Substitutions in a minibinder against a Pseudomonas nuclear transport factor 2 family protein

The target, a nuclear transport factor 2 family protein from an unclassified Pseudomonas: MSNENQTVKSREIALDYLSRVSSGDIDKALELLSSDAKVWFPDKGHMNREELRDILKYAKTCFVDRIALVPYGVTAEGERVAVEVKGDAALKSGAAYDNKYHFLFIVKDGLITDLREYLDTIPAQKAFWS

The starting design, a 90-residue minibinder: GPGEQRRLRRRLKRLLREAARAVDAGDKERFRRIAEEIFAVAKRLRDEPRYRNIPFEIHNALVVAEGDDPEQLAIVSAFLRFLARRTPER

Co-folded model of the target and the binder:
């Protein structure tokens, strides 16, 4: 597969993952990850796919409805896809949560093998610690 | 110093496990009491990115755990155990 074709497929898979998470289809989102996928968040460290499933299912329980994840910038080359995302949700706690994310995906053989979610930790901290 | 931080992390880990057990038992008042201790400990650890969102996450867990949905309660309990596993003792 040429690098340009791999780039298109990698981009599609990354954006599909975000769409499935935003729709609350957590198990379907995890189908896009390889079984040995490596995941990292700044506030949770390194995780495997099943730990990510637990986190995403937990987050879903906290939303009144769902989190809107809207990509606003995509940079992709071969296996690597970087996506800038705006996230917004109403929480059952009554708080309005919004954040901006930078996701880095590595896609091999049609599956996400690495996922790094960079987010601002201040919005969550501010919403709680006023 | 480093010893104080290690003691705080060990206490946080124990509290997270106890919180998960309270959720499993349906003991909402115990979970609330444990959550207050978690807030106090996490506040002293919040300069580290790993702990900054724990109070926010625990507050949301309390809100969900006020309900009676067994599936959501199991998800909350699993999340609390995840947080405990990720809390280093060293």
């Amino acid at each position: 597969m040429s690098n340009e074709n791999q780039t298109v497929k990698s981009r599609e898979i990354a954006l599909d993952y975000l769409s499935r998470v935003s729709s609350g289809d957590i198990d379907k989102a995890l189908e896009l990850l390889s079984s040995d996928a490596k995941v990292w968040f700044p506030d949770k460290g390194h995780m495997n796919r099943e730990e990510l499933r637990d986190i995403l299912k937990y987050a879903k329980t906290c939303f009144v409805d769902r989190i809107a994840l809207v990509p606003y910038g995509v940079t992709a080359e071969g296996e690597r896809v970087a996506v800038e995302v705006k996230g917004d949700a109403a929480l059952k706690s009554g708080a309005a949560y919004d954040n901006k994310y930078h996701f880095l995906f590595i896609v091999k053989d049609g599956l996400i093998t690495d996922l790094r979610e960079y987010l601002d930790t201040i919005p969550a901290q501010k919403a709680f610690w006023s | 110093g480093p010893g104080e931080q290690r003691r705080l992390r060990r206490r946080l880990k124990r509290l997270l496990r106890e919180a998960a057990r309270a959720v499993d038992a349906g003991d909402k008042e115990r979970f609330r009491r444990i959550a207050e201790e978690i807030f106090a400990v996490a506040k002293r650890l919040r300069d580290e990115p790993r702990y900054r969102n724990i109070p926010f996450e625990i507050h949301n867990a309390l809100v969900v755990a006020e309900g009676d949905d067994p599936e959501q309660l199991a998800i909350v309990s699993a999340f609390l155990r995840f947080l405990a596993r990720r809390t280093p003792e060293r």

The binder meets the target mainly with its third and fourth helices. The site on the target takes in a loop and strand from D43 to M47, a helical face from E51 to C62, the L91–S93 segment, and the final helix with F128 and W129. Every structure and binding outcome here comes from computation, not measurement. Each trial modifies the reference, the best design so far.

Trial 1 is F82L, in the binder's fourth helix, where the phenylalanine lies against target K44, M47, E51 and I55. With F82L in place, the target is predicted to be engaged about as well as by the reference. Leucine reaches only E51 and I55, but binder R86 now touches M47, so the full ring seems dispensable. F82 stays.

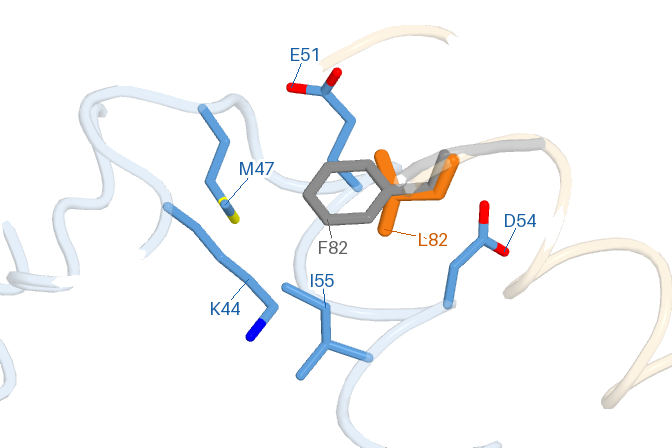
F82L beside target K44, M47, E51 and I55, with the old side chain gray, the new one orange and target residues blue. Only one of the repeated predictions is pictured each time, with dashes for its possible hydrogen bonds; only those that persist from model to model count as bonds in the text.

Trial 2 is A78R, in the same helix, at an alanine with no lasting target contact. Compared with the reference, this binder shows a predicted gain in affinity. The arginine forms a salt bridge with target D54, and binder Q72 picks up a hydrogen bond to K92, although binder R52 loses one to T121. Reaching a carboxylate that alanine could not is the likely benefit. A78R is carried forward.

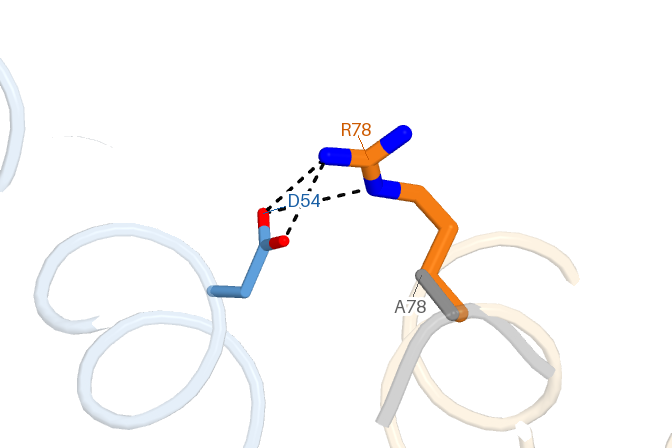
A78R with target D54.

Trial 3 combines N60Q in the third helix with V76I in the fourth. In the reference, N60 touches target C62 and V76 rests on target Y58. The variant's modelled grip tightens. Both contacts persist, and Q60 makes a hydrogen bond to target S93 that the asparagine had in the starting design but had since lost. Slightly longer side chains may fit better, though neither substitution can be credited alone. Both enter the reference.

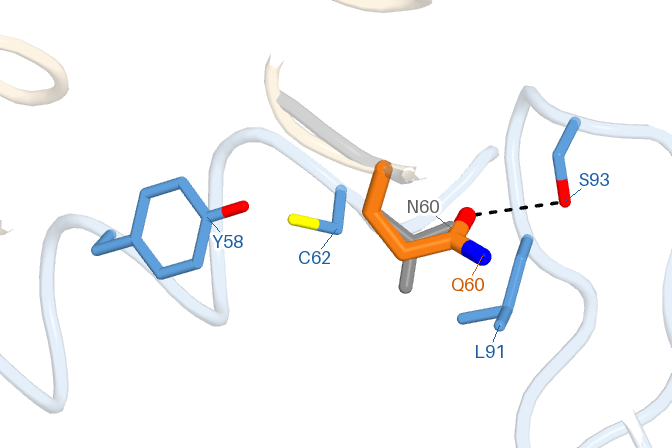
N60Q among target Y58, C62, L91 and S93.

Trial 4 is E57Q, in the third helix. The glutamate forms a salt bridge with target K44 and a backbone hydrogen bond with Y58, while sitting near the like charge of D43. The predicted outcome is a large loss of affinity, and the variant cannot be placed reliably on the target. Glutamine has nearly the same shape, so the charge pairing with K44 probably matters much more than any repulsion from D43. E57 stays.

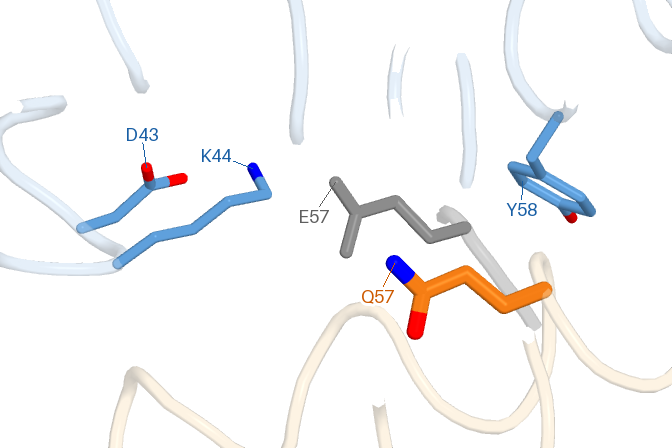
E57Q with target D43, K44 and Y58.

Trial 5 pairs F79W with F82K. Binder F79 lies against target K44 and Y58, and F82 against K44, E51 and I55. With these substitutions, the binder is expected to hold the target far less firmly. No credible complex emerges. Tryptophan might crowd Y58, or lysine might sit badly beside K44 and the nonpolar I55, but the two effects cannot be separated. Neither is kept.

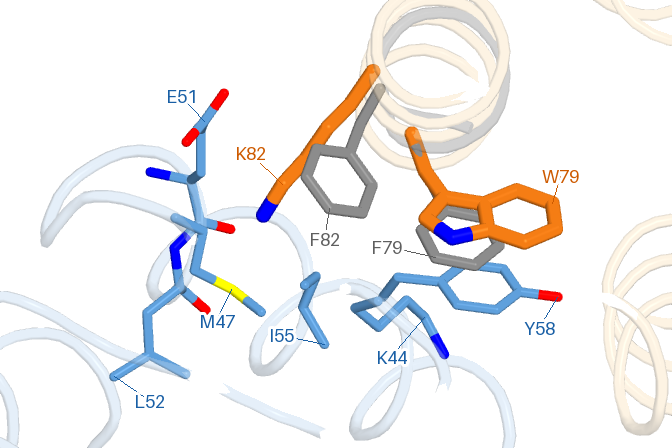
F79W and F82K overlaid on the reference pose, near target K44, E51, I55 and Y58.

Trial 6 makes Q60E and R78H, altering the binder's hydrogen-bond partner for target S93 and its salt-bridge partner for D54. With both in place, predicted engagement is far worse than for the reference. The binder adopts another pose, where E60 touches target V70 and pairs with K86, and H78 has no stable partner. Histidine, shorter and mostly neutral, is probably a poor stand-in for arginine, though the new negative charge may also contribute. Both are dropped.

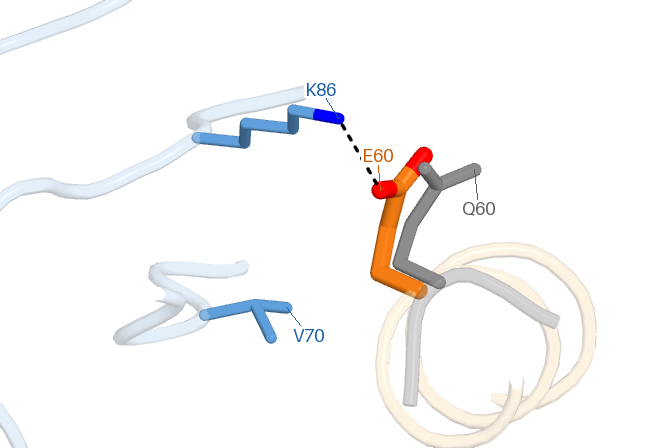
Q60E with target V70 and K86, the reference binder superposed on the variant's pose.

Trial 7 makes Q60M and V64L in the third helix. Binder Q60 touches target C62 and bonds to S93, and V64 contacts T61 and C62. Relative to the reference, the variant shows essentially no change in computed affinity. Methionine lies along target C62, L91 and S93, and leucine adds Y58 and K92, while binder F39, P55 and V63 each lose a contact. The gains and losses may cancel, and the S93 hydrogen bond appears replaceable. The reference stands.

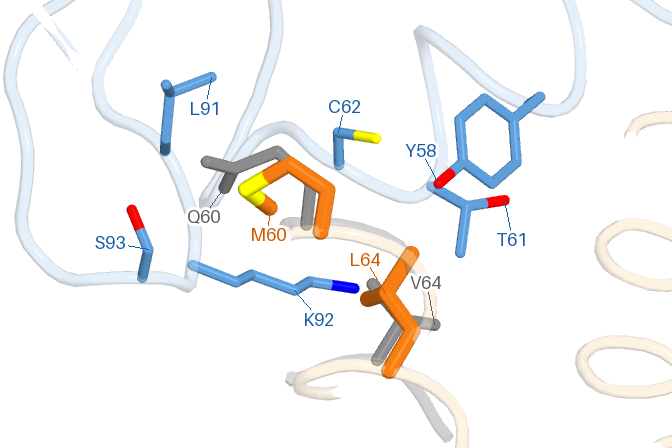
Q60M and V64L among target Y58, T61, C62, L91, K92 and S93.

Trial 8 pairs R52M with R78I. Binder R52, in the third helix, bonds to target T121 and leans on Q125, while R78 pairs with D54. The predicted grip loosens. In a different pose, M52 only grazes target V64 and A90, and I78 settles against L15. Swapping two polar contacts for nonpolar surface plausibly lets another site compete. Both arginines stay.

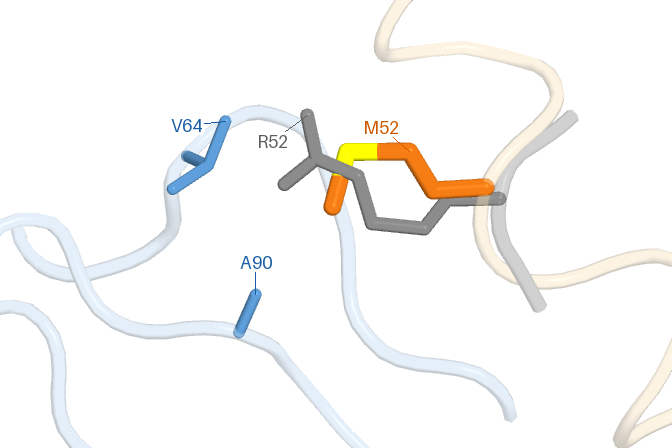
R52M near target V64 and A90, the reference binder superposed on the variant's pose.

Trial 9 makes V63A and Q72I. Binder V63, in the third helix, touches target K92 and S93, and Q72, in the fourth, touches T61. The prediction is for about the same affinity. Alanine still reaches S93 and isoleucine still meets T61, suggesting that both positions are forgiving. Neither is adopted.

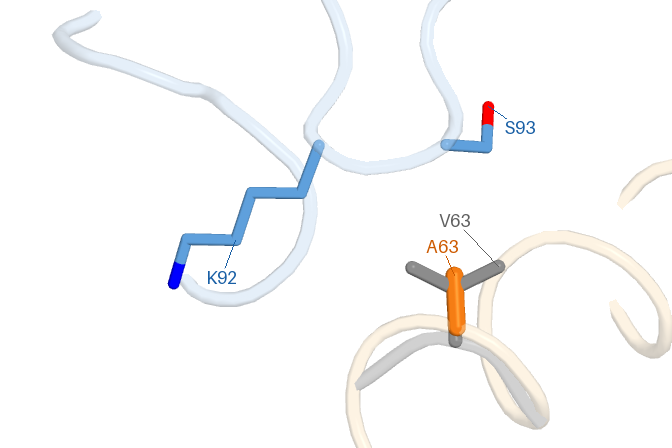
V63A beside target K92 and S93.

Trial 10 is I75V, at a fourth-helix residue resting on target K57, Y58 and T61. With I75V, the binder holds the target about as firmly in the model. Valine keeps the same partners, though binder A61 and I76 lose touch with Y58. A smaller branched side chain apparently suffices, but I75 stays.

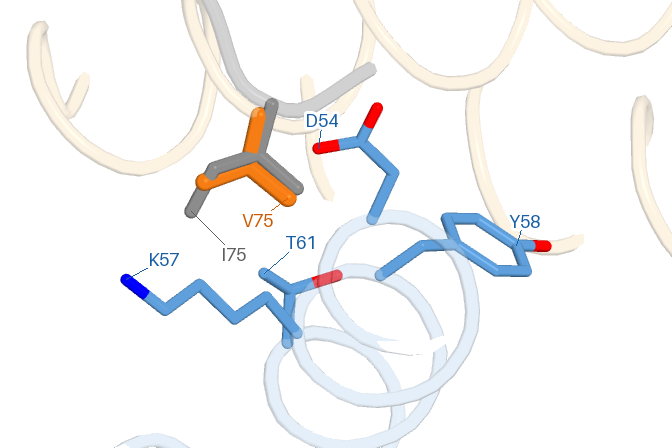
I75V with target D54, K57, Y58 and T61.

Trial 11 is P55M, where the third-helix proline sits against target F128 and W129. With methionine there, the target is predicted to be engaged about equally well. M55 finds no consistent partner, but binder P49 now meets target D43 and T121, which may compensate. P55 is retained.

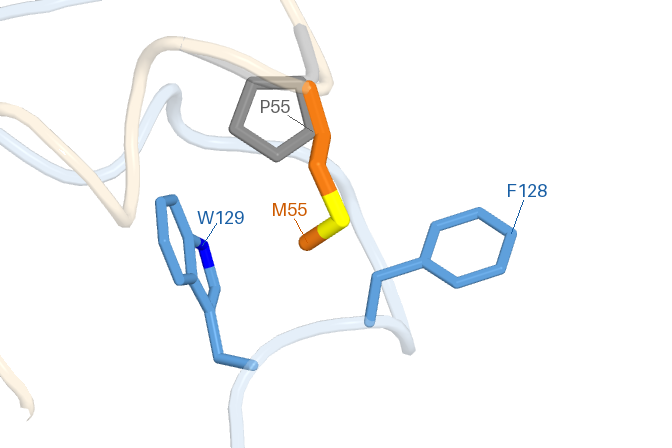
P55M beside target F128 and W129.

Trial 12 combines A61W with R78N. Binder A61, in the third helix, lies against target Y58 and shares a backbone hydrogen bond with it, while R78 pairs with D54. Against the reference, this variant shows a large predicted loss of affinity and has no dependable pose. Tryptophan may not fit where alanine approaches Y58 so closely, and asparagine cannot form the salt bridge; either could contribute. Both are discarded.

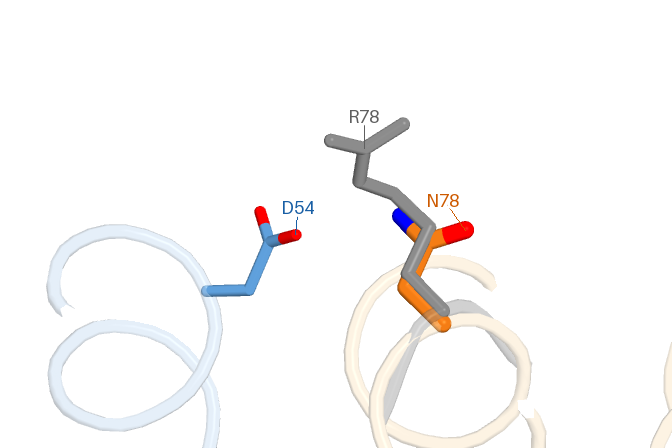
R78N overlaid on the reference pose, with target D54.

Trial 13 is R78L alone, again replacing the partner of target D54. The computed grip loosens sharply. The binder moves, and L78 lands on target E12 and L15, much as I78 found L15. Since the starting design occupied the original site with alanine here, the missing salt bridge is probably only part of the explanation: a larger hydrophobic side chain may suit D54 poorly and favor the other surface. R78 stays.

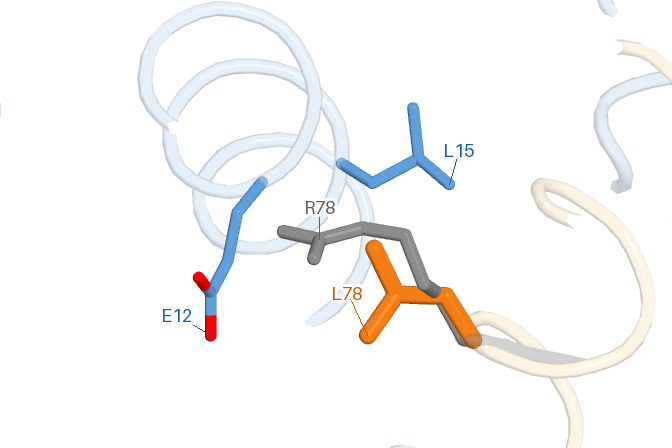
R78L with target E12 and L15, the reference binder superposed on the variant's pose.

Trial 14 is F39W, in the binder's second helix, where the ring touches target F128. The predicted outcome is little or no change in affinity. Tryptophan keeps that contact, while binder A61 loses Y58 and F79 loses K44. The larger ring finds no new partner, and F39 stays.

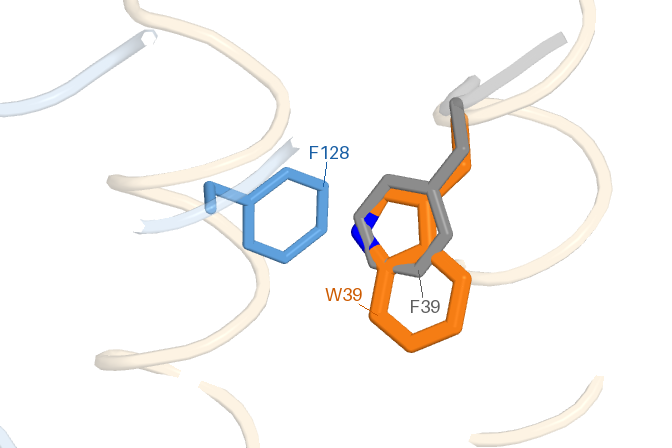
F39W with target F128.

Trial 15 makes P49L and N53L in the third helix. Binder P49 only brushes target P42 and D43, and N53 hydrogen-bonds to D43. With the two leucines, the binder is predicted to hold the target more firmly. L49 lies against target P42, D43 and T121, and L53 against D43, T121, A124 and Q125. Binder R52 trades its bond to T121 for a backbone hydrogen bond with W129, and F56 reaches A127. Broader packing between the target's loop and final helix likely outweighs the lost hydrogen bonds, though each leucine's share is unknown. Both are carried forward.

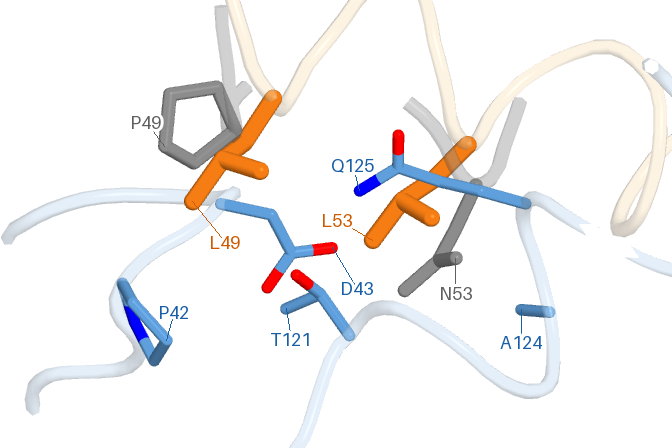
P49L and N53L among target P42, D43, T121, A124 and Q125.

Trial 16 pairs E57M with I75R. Binder E57 forms the salt bridge to target K44, and I75 rests on target K57, Y58 and T61. With this pair in place, modelled engagement is far worse than for the reference, and no trustworthy pose appears. Given E57Q, losing the charge could be enough, and an arginine beside target K57 may add repulsion. The reference is unchanged.

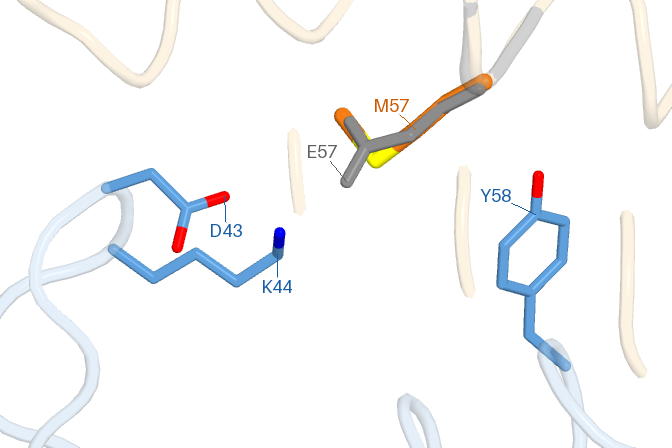
E57M overlaid on the reference pose, with target D43, K44 and Y58.

Trial 17 makes Q60R and F82W. Binder Q60 touches target C62 and bonds to S93, and F82 covers K44, M47, E51 and I55. Compared with the reference, the variant shows a large loss of predicted affinity. Its placement is too uncertain for contacts to explain why. Arginine near target K92 or an oversized ring at 82 could be responsible. Neither is kept.

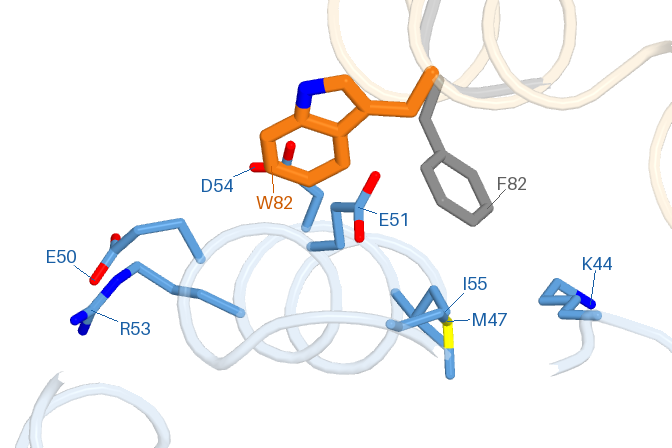
F82W overlaid on the reference pose, near target K44, M47, E51 and I55.

The best design overall comes from trial 15. It carries P49L, N53L, N60Q, V76I and A78R, has a confidently modelled interface, and is predicted to bind far better than the start.

Its sequence: GPGEQRRLRRRLKRLLREAARAVDAGDKERFRRIAEEIFAVAKRLRDELRYRLIPFEIHQALVVAEGDDPEQLAIISRFLRFLARRTPER

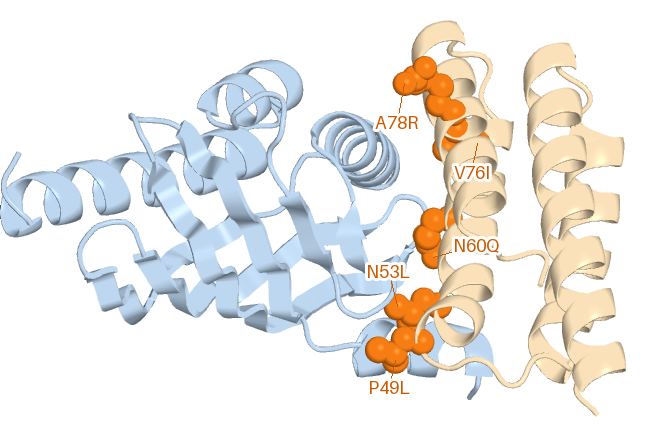
The final complex, target pale blue and binder pale orange, with side chains that differ from the start as orange spheres.

The predictions favor two charge pairs: binder E57 with target K44, and binder R78 with target D54. These have the clearest support from single substitutions. Around them, the favored design places leucines at 49 and 53 between the target's D43 loop and final helix, and I75, I76 and F79 against target Y58. Binder F56 on target L91, A124 and A127, and binder R86 paired with target E51, also contribute contacts but were never varied. Position 82 accepts phenylalanine or leucine, and 60 an uncharged glutamine or methionine. Binder positions 39, 55, 63, 64, 72 and 75 tolerate the alternatives tried in the neutral trials without a predicted gain.

The predictions argue most directly against neutralizing E57 or putting a large aliphatic residue at 78. Charge at 60 or 75, lysine at 82, methionine at 52, and tryptophan at 61, 79 or 82 also deserve caution, although each appeared only alongside another substitution.